# Design review: a minibinder for an NADH:ubiquinone oxidoreductase subunit

The target is the NADH:ubiquinone oxidoreductase 30kDa subunit domain-containing protein from Chloroflexota.

Target sequence: MTERPTDNQKLDESIVDLTAGKPSETAVDGLNPKGQEFSKIMDRALAGYKVTSGGRGDMPSVLIQKDDLTAIAGMCKKDLGMDMLHCLFAVDYEDYLEINYVLFSIQNDQKLLLKIHLPAEKPRVSTLEHLWISANWYERETRDLFGVEFDGSSDLSPLLLFDGFEGNPGLRSFPLHDYEEW

Starting binder: NYKFYSLGDLLDLISMAKNKEEVKKVIEEAKDPIREKYSKERIEKGIETFLRISGDEEKAQEMAKILLN

Predicted starting complex, target first:
């Protein structure tokens, strides 16, 4: 987990391991039996998409193409009963941003991490607010912190920053120098 | 028993609630954690977002009543 401030900073420690900062980001063998069973379901559901599978514990992860996000997220909600977007967070890898969507199905007791990569220059992706109302909330936080544009969003007003604030304090390129001169 | 401690979780759960009793129950269960974690202003913005996207005035009013006093 990055230490970037968001309303999602209160995520419990079970989610922190999702982005553990490893040199290798693909590790399918981290899943327990429950996660492995759900991973097989996801493999079938994602047949025909270009994906990279991984995950830890009971939460499979899949890295997908950003142009497939809306279709895959829609299938997750409508066909797999994933009715809650528990959190959305970005990781700044300098050359690209990784956007992480944590989906829950309470009824099926299933968890999924969807990942996309966006170019560092002019990062943008479709909004998911039509699937989960909370997506608008999290997307506005992510835009405030990382400068990601969410196409089709009905409300882009800042959540964490005041109007007119310049820059995106979640990015590594944001000048933190002024705060450390003390 | 999973407890939902984020405002986003509450918004998604309320959008799925089928009747007035379920709405009130979910909000009451989330009330203390939400009010402890979020400022009144942030709660108001979340309710506004819910209303704008869902159009559900009754649910938005119930959230405001319980979460904002």
């Amino acid at each position: 987990m990055t230490e970037r401030p968001t309303d999602n900073q209160k995520l419990d420690e079970s989610i922190v391991d999702l982005t553990a900062g490893k040199p290798s980001e693909t590790a399918v063998d981290g899943l327990n039996p429950k996660g492995q069973e759900f991973s097989k379901i996801m493999d079938r559901a994602l047949a025909g998409y270009k994906v990279t599978s991984g995950g830890r514990g009971d939460m499979p992860s899949v890295l997908i193409q950003k142009d497939d996000l809306t279709a895959i997220a829609g299938m997750c909600k409508k066909d797999l009963g994933m009715d809650m977007l528990h959190c959305l967070f970005a990781v700044d890898y300098e050359d690209y941003l990784e956007i992480n969507y944590v989906l829950f199905s309470i009824q099926n007791d299933q968890k999924l991490l969807l990942k996309i990569h966006l170019p560092a220059e002019k990062p943008r992706v479709s909004t998911l607010e039509h699937l989960w109302i909370s997506a608008n909330w999290y997307e506005r936080e992510t835009r405030d912190l990382f400068g990601v544009e969410f196409d089709g969003s009905s409300d882009l007003s800042p959540l964490l920053l005041f109007d007119g604030f310049e820059g995106n304090p979640g990015l590594r390129s944001f000048p933190l120098h002024d705060y450390e001169e003390w | 028993n999973y407890k939902f401690y984020s405002l986003g979780d509450l918004l998604d759960l309320i959008s799925m609630a089928k009747n007035k009793e379920e709405v009130k129950k979910v909000i009451e269960e989330a009330k203390d954690p939400i009010r402890e974690k979020y400022s009144k202003e942030r709660i108001e913005k979340g309710i506004e977002t819910f209303l704008r996207i869902s159009g559900d005035e009754e649910k938005a009013q119930e959230m405001a009543k319980i979460l904002l006093n």

Every structure and every effect on binding described here is a computed prediction, not a measurement.

## Helix 1 and helix 3

The first mutant changes binder Tyr2 to Lys, Leu10 to Phe and Asp12 to Leu. Tyr2 and Leu10 have no lasting target contact, while Asp12 lies against target Met84, Trp132 and Ser134, hydrogen-bonding to Ser134 and the backbone of Leu85, Ile133 and Ser134. The combination is predicted to be very damaging, so the start remains the working design. No reliable binding arrangement emerges, probably because a leucine side chain cannot replace those hydrogen bonds, though the other changes may contribute.

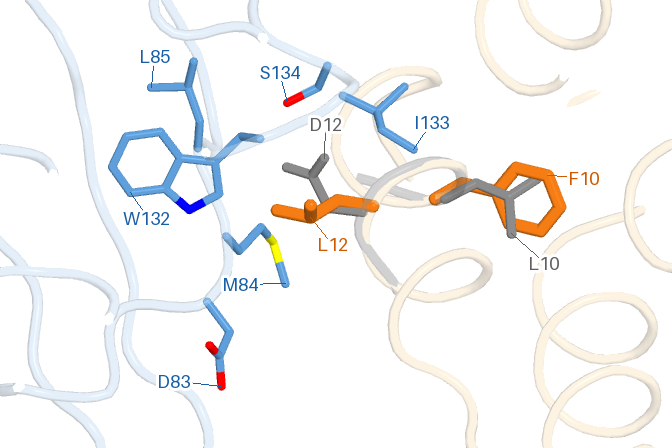
Asp12 to Leu and Leu10 to Phe, overlaid on the earlier pose near target Met84 and Ser134, with old side chains gray, new ones orange and target residues blue. In every panel, a dashed line is a polar contact in that particular model; the discussion ignores those that don't recur across predictions.

In helix 3, binder Lys45 to Leu replaces a residue resting on target Trp137, and Thr49 to Glu replaces one that touches target Asn136 and hydrogen-bonds to Arg140. This pair is expected to hurt and is dropped. Leu45 reaches target Phe162 and Glu49 forms a salt bridge with Arg140, but the binder shifts and its Ser6 loses a hydrogen bond to target Tyr138. Such losses elsewhere may outweigh the local gains.

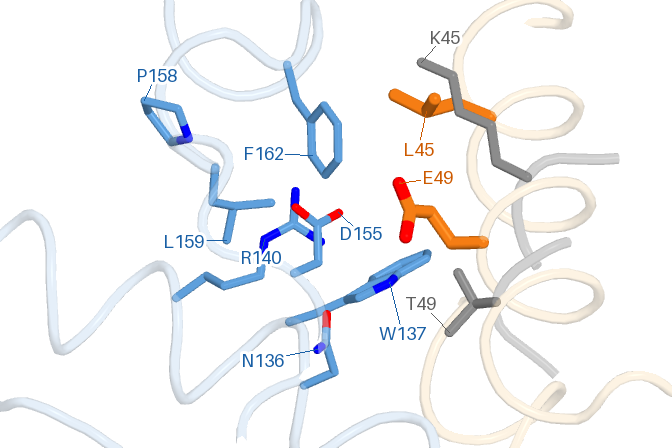
Thr49 to Glu and Lys45 to Leu, with target Trp137, Arg140 and Phe162.

Next come Leu7 to Gln, Arg42 to Met and Ile53 to Val. Binder Leu7 and Arg42 both lean on target Trp137, and Ile53 meets target Glu129, Ile133 and Asn136. The mutant is predicted to be helpful and becomes the working design. Those contacts survive a shift in pose, while Met42 also reaches target Leu159, whose backbone now hydrogen-bonds with binder Lys45. Methionine plausibly suits this nonpolar patch better than arginine, but its effect is not isolated.

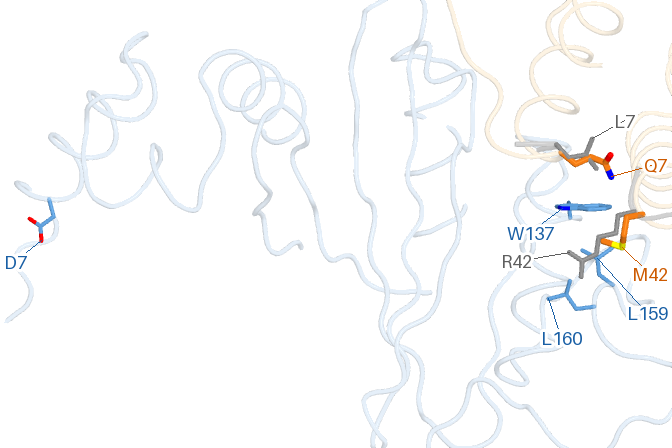
Arg42 to Met and Leu7 to Gln, with target Trp137 and Leu159.

## Around target His86 and Ile133

Binder Gln7 to Glu is paired with Asp9 to Glu. Gln7 touches target Trp137, and Asp9 sits against target Met84 while hydrogen-bonding to His86. By the model, this mutant is less likely to bind. Glu7 stays on Trp137, and Glu9 keeps the His86 bond and adds a backbone hydrogen bond to target Tyr138, but leaves Met84. The longer acid may fit poorly, or a charge beside the tryptophan may be costly.

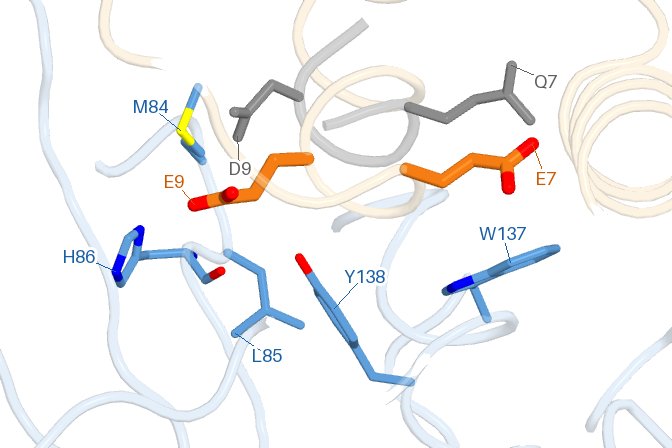
Asp9 to Glu and Gln7 to Glu, with target Met84, His86 and Trp137.

Tyr5 to Arg alters a binder loop residue lying on target His86, and Ser54 to Glu alters one that grazes target Ile133. Together they are predicted to be harmful. Arg5 still meets His86 and Glu54 makes fuller contact with Ile133, so the contacts offer no clear explanation.

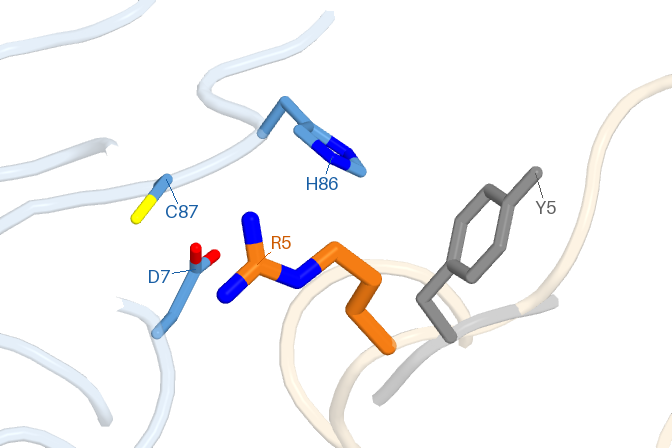
Tyr5 to Arg, with target Asp7, His86 and Cys87.

Binder Asp9 to Leu and Thr49 to Val replace the hydrogen-bonding partners of target His86 and Arg140, respectively. These changes are expected to hurt badly. Leu9 retains target Met84 and bonds through its backbone to Tyr138, and Val49 retains target Asn136, but both original hydrogen bonds vanish. Similar bulk apparently cannot stand in for a polar group at one or both sites.

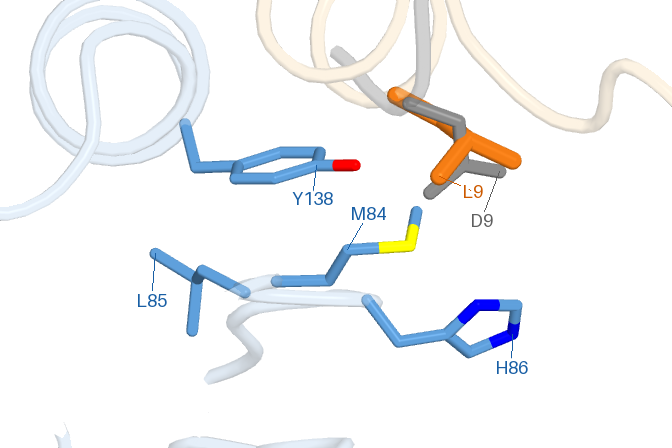
Asp9 to Leu, with target Met84, His86 and Tyr138.

The next mutant combines Lys3 to Met, at a binder position with no stable partner, and Phe50 to His, where the ring rests on target Ile133. It is predicted to be advantageous, and both changes enter the working design. Met3 also finds no steady partner and His50 only brushes Ile133, leaving the gain unexplained by the contacts.

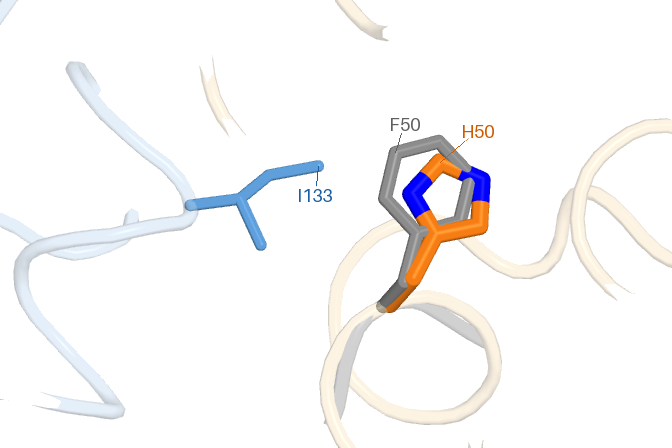
Phe50 to His, with target Ile133.

## The target's Met84 and Trp137 patches

Phe4 to Val, Leu13 to Phe and Met16 to Asn arrive together. Binder Phe4 nestles against target Met84, Phe104 and Ile106, Leu13 against Met84, and Met16 against Asp83. The set is predicted to be highly damaging. Phe13 keeps Met84 and Asn16 hydrogen-bonds to the Asp83 backbone, but Val4 merely skims target His86. Uncovering the hydrophobic patch beneath Phe4 is a likely cost.

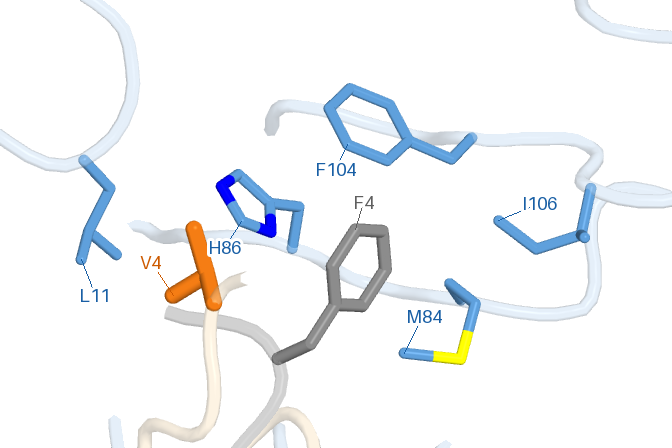
Phe4 to Val, with target Met84, His86, Phe104 and Ile106.

Binder Gln7 to Ala and Gly46 to Gln both concern target Trp137, which Gln7 contacts and Gly46 just reaches. The model makes this mutant far less likely to bind and cannot place it with confidence. Alanine may give the tryptophan too little cover, and glutamine may crowd a space that glycine leaves open.

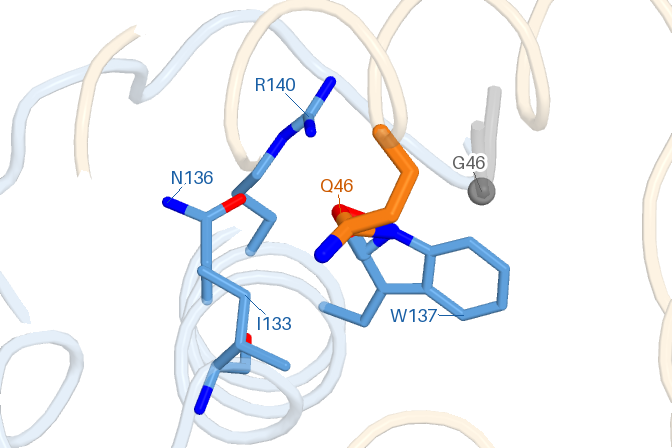
Gly46 to Gln, with target Asn136, Trp137 and Arg140.

Another mutant carries Asp9 to Tyr, Met16 to Tyr and Ser54 to Tyr. Binder Asp9 engages target Met84 and His86, Met16 touches target Asp83, and Ser54 lies at the edge of target Ile133. The result is predicted to be severely harmful. No dependable complex forms, perhaps because the large rings cannot all fit or because the Asp9 hydrogen bond is removed.

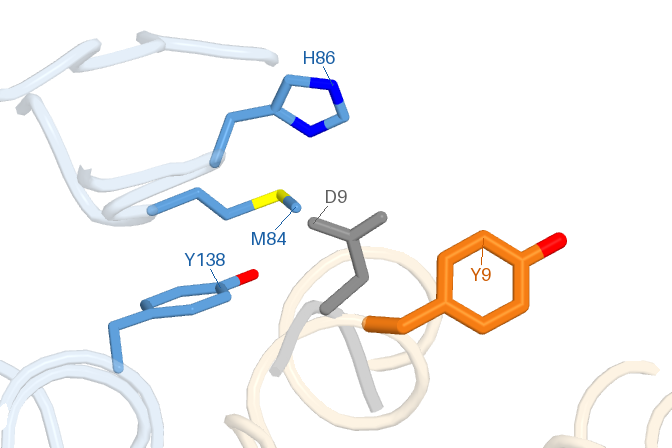
Asp9 to Tyr, overlaid on the earlier pose beside target Met84, His86 and Tyr138.

## Target Ile133 and its flanks

Met3 to Lys, Gln7 to Leu and Val53 to Ile restore starting residues. Binder Met3 has no regular contact, Gln7 meets target Trp137, and Val53 meets target Glu129, Ile133 and Asn136. The changes are predicted to be harmless but bring no clear gain, so the working design stands. Each position keeps its partners. Binder Arg52 gains hydrogen bonds to target Asn136 and Ser154 while Thr49 loses its bond to target Arg140, possibly an even trade.

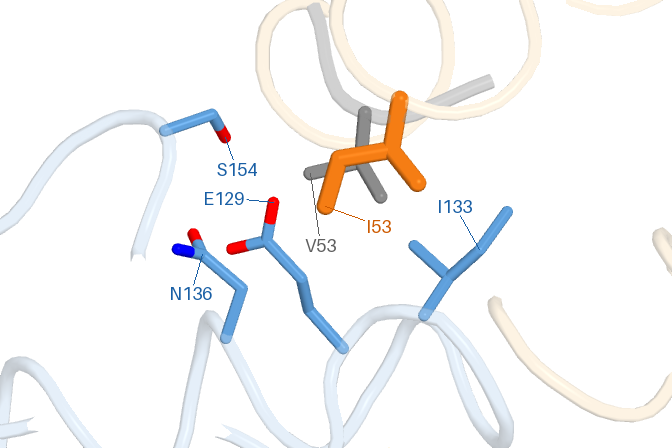
Val53 to Ile, with target Glu129, Ile133, Asn136 and Ser154.

Binder Met16 to Lys changes the residue against target Asp83, and His50 to Leu changes one lightly touching target Ile133. The pair is expected to hurt. Lys16 forms a salt bridge with Asp83 and Leu50 remains marginal, while binder Leu11 loses contact with target Ser134. The salt bridge may not repay the cost of stripping water from its charges, though Leu50 could also be responsible.

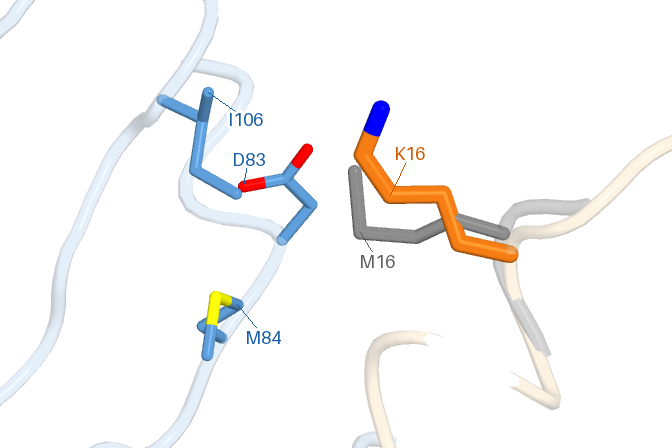
Met16 to Lys, with target Asp83, Met84 and Ile106.

Leu11 to Gln is then combined with Asp12 to Leu. Binder Leu11 fits against target Ile133, Ser134 and Trp137, next to Asp12 and its hydrogen bonds to the target backbone. Binding is much less likely, by the model, and no convincing pose appears. Both mutants containing Leu12 behave this way, which suggests a need for aspartate without isolating it.

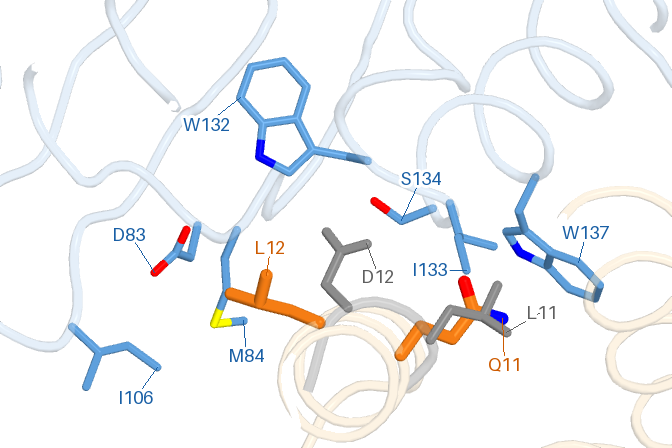
Asp12 to Leu and Leu11 to Gln, overlaid on the earlier pose near target Ile133, Ser134 and Trp137.

Phe4 to His and Leu11 to Asp replace the binder's nonpolar contacts with target Met84, Phe104 and Ile106, and with target Ile133, Ser134 and Trp137. They are predicted to be very harmful. The binder's placement becomes uncertain, plausibly because these largely hydrophobic surfaces offer little to polar replacements, especially a charged one.

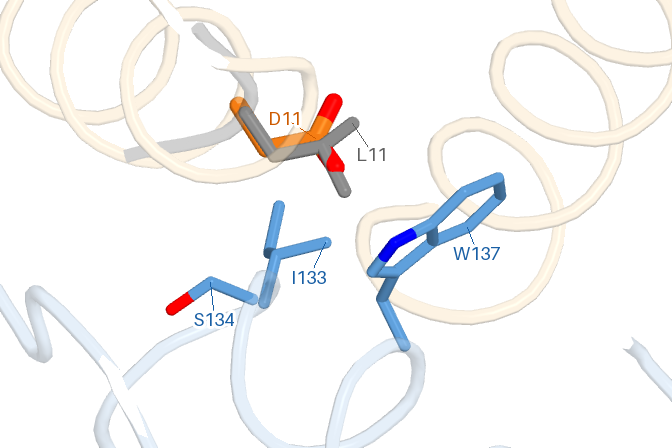
Leu11 to Asp, overlaid on the earlier pose with target Ile133, Ser134 and Trp137.

## Around target Trp137 and Leu159

Binder Gln7 to Phe, on target Trp137, accompanies Val53 to Ile, on target Glu129, Ile133 and Asn136. This mutant is expected to help and becomes the working design. Both positions keep their partners. Binder Arg52 again bonds to target Asn136 and Ser154, while binder Thr49 releases Arg140 and Lys45 leaves Trp137. Since Ile53 also appears in the neutral mutant, aromatic packing by Phe7 is an attractive explanation, although those mutants differ at position 3 too.

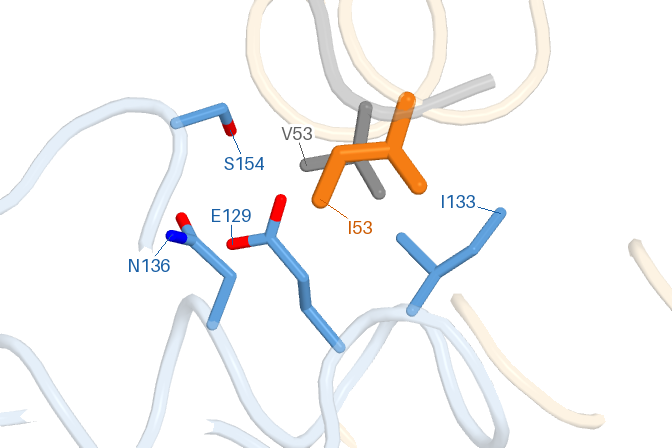
Val53 to Ile, beside target Glu129, Ile133, Asn136 and Ser154.

Leu11 to Pro, Leu13 to Val and Lys45 to Leu follow. Binder Leu11 contacts target Ile133, Ser134 and Trp137, Leu13 contacts target Met84, and Lys45 contacts target Leu159. The changes are predicted to be strongly damaging, with no trustworthy pose. Proline lacks the backbone NH that a helix uses, so distortion of helix 1 is a reasonable suspicion.

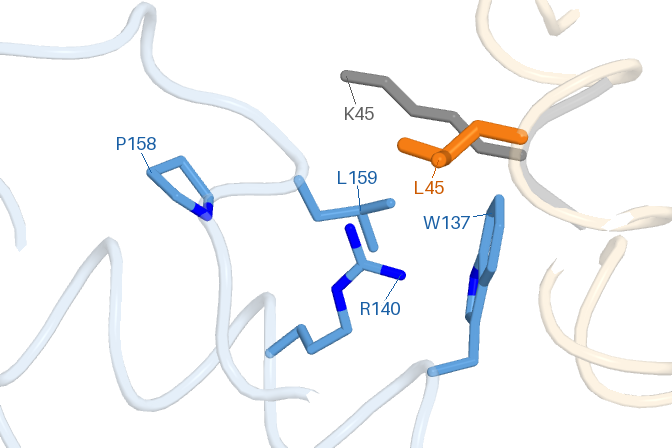
Lys45 to Leu, overlaid on the earlier pose near target Trp137 and Leu159.

Binder Phe7 to Ser and Met42 to Ser replace side chains lying on target Trp137, with Met42 also touching target Leu159. They are expected to hurt greatly. The model finds no assured way to dock the binder, probably because small polar serines leave this patch uncovered.

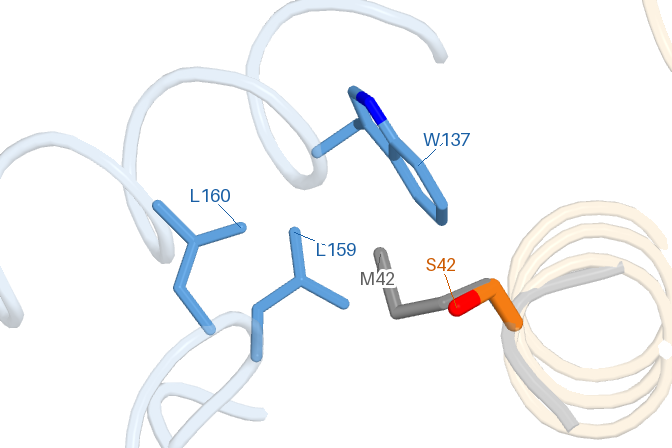
Met42 to Ser, overlaid on the earlier pose with target Trp137, Leu159 and Leu160.

Gly46 to Trp is paired with Glu48 to Gln. Binder Gly46 grazes target Trp137, and Glu48 sits near the like charge of target Asp155. This mutant is far less likely to bind, by the model. Gln48 has no persistent contact, and Trp46 meets target Ser134, Trp137 and Tyr138 in a shifted pose. Binder Phe7 loses Trp137 and Leu11 loses Ile133 and Ser134, suggesting that the new ring displaces existing packing.

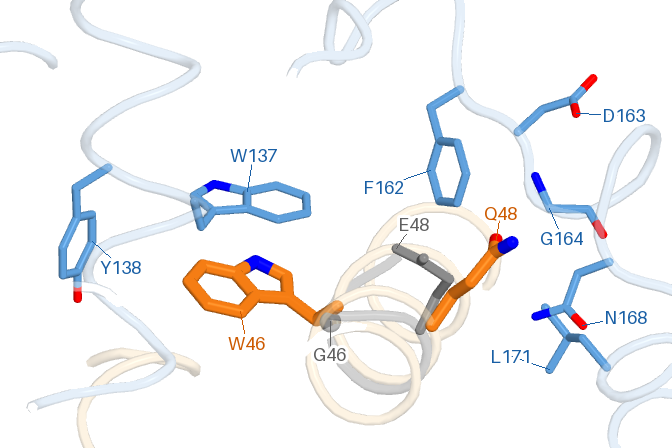
Gly46 to Trp and Glu48 to Gln near target Trp137, Tyr138 and Phe162, with the old binder overlaid on the new pose.

## The whole interface

The best design carries Lys3 to Met, Leu7 to Phe, Arg42 to Met and Phe50 to His, and is predicted to be far more likely to bind than the start.

Final binder: NYMFYSFGDLLDLISMAKNKEEVKKVIEEAKDPIREKYSKEMIEKGIETHLRISGDEEKAQEMAKILLN

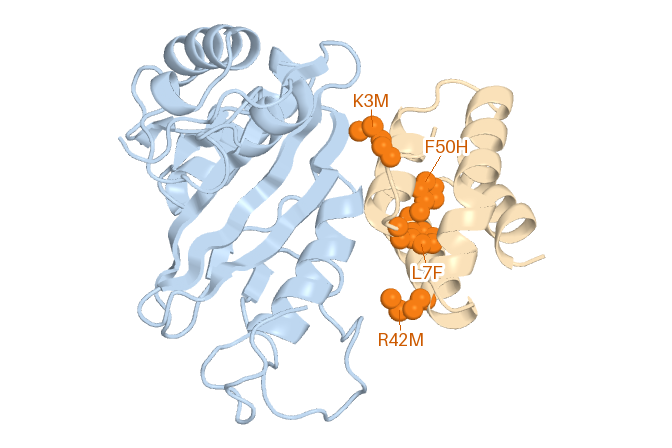
The final complex, with the target pale blue, the binder pale orange and side chains that differ from the start as orange spheres.

Every mutant combines changes, so preferences at single positions are inferences. The predictions favor short acids at binder positions 9 and 12, with Asp9 bonding to target His86 and Asp12 to target Ser134 and nearby backbone. Around these they favor hydrophobic cover: Phe4 on target Met84 and Phe104, Leu13 and Met16 on target Met84, and Leu11 on target Ile133 and Trp137. Target Trp137 appears to welcome binder Phe7 and Met42, with the methionine extending to target Leu159. Further along helix 3, the favored design keeps Gly46 small, Thr49 against target Asn136, Arg52 paired with target Asp155 and a branched nonpolar residue at position 53.

The predictions disfavor nonpolar replacements for binder Asp9 or Asp12, polar residues or proline at 11, smaller side chains at 4, very small ones at 7 or 42, and bulk at 46. They also give no support to adding salt bridges at 16 or 49 at the expense of existing contacts.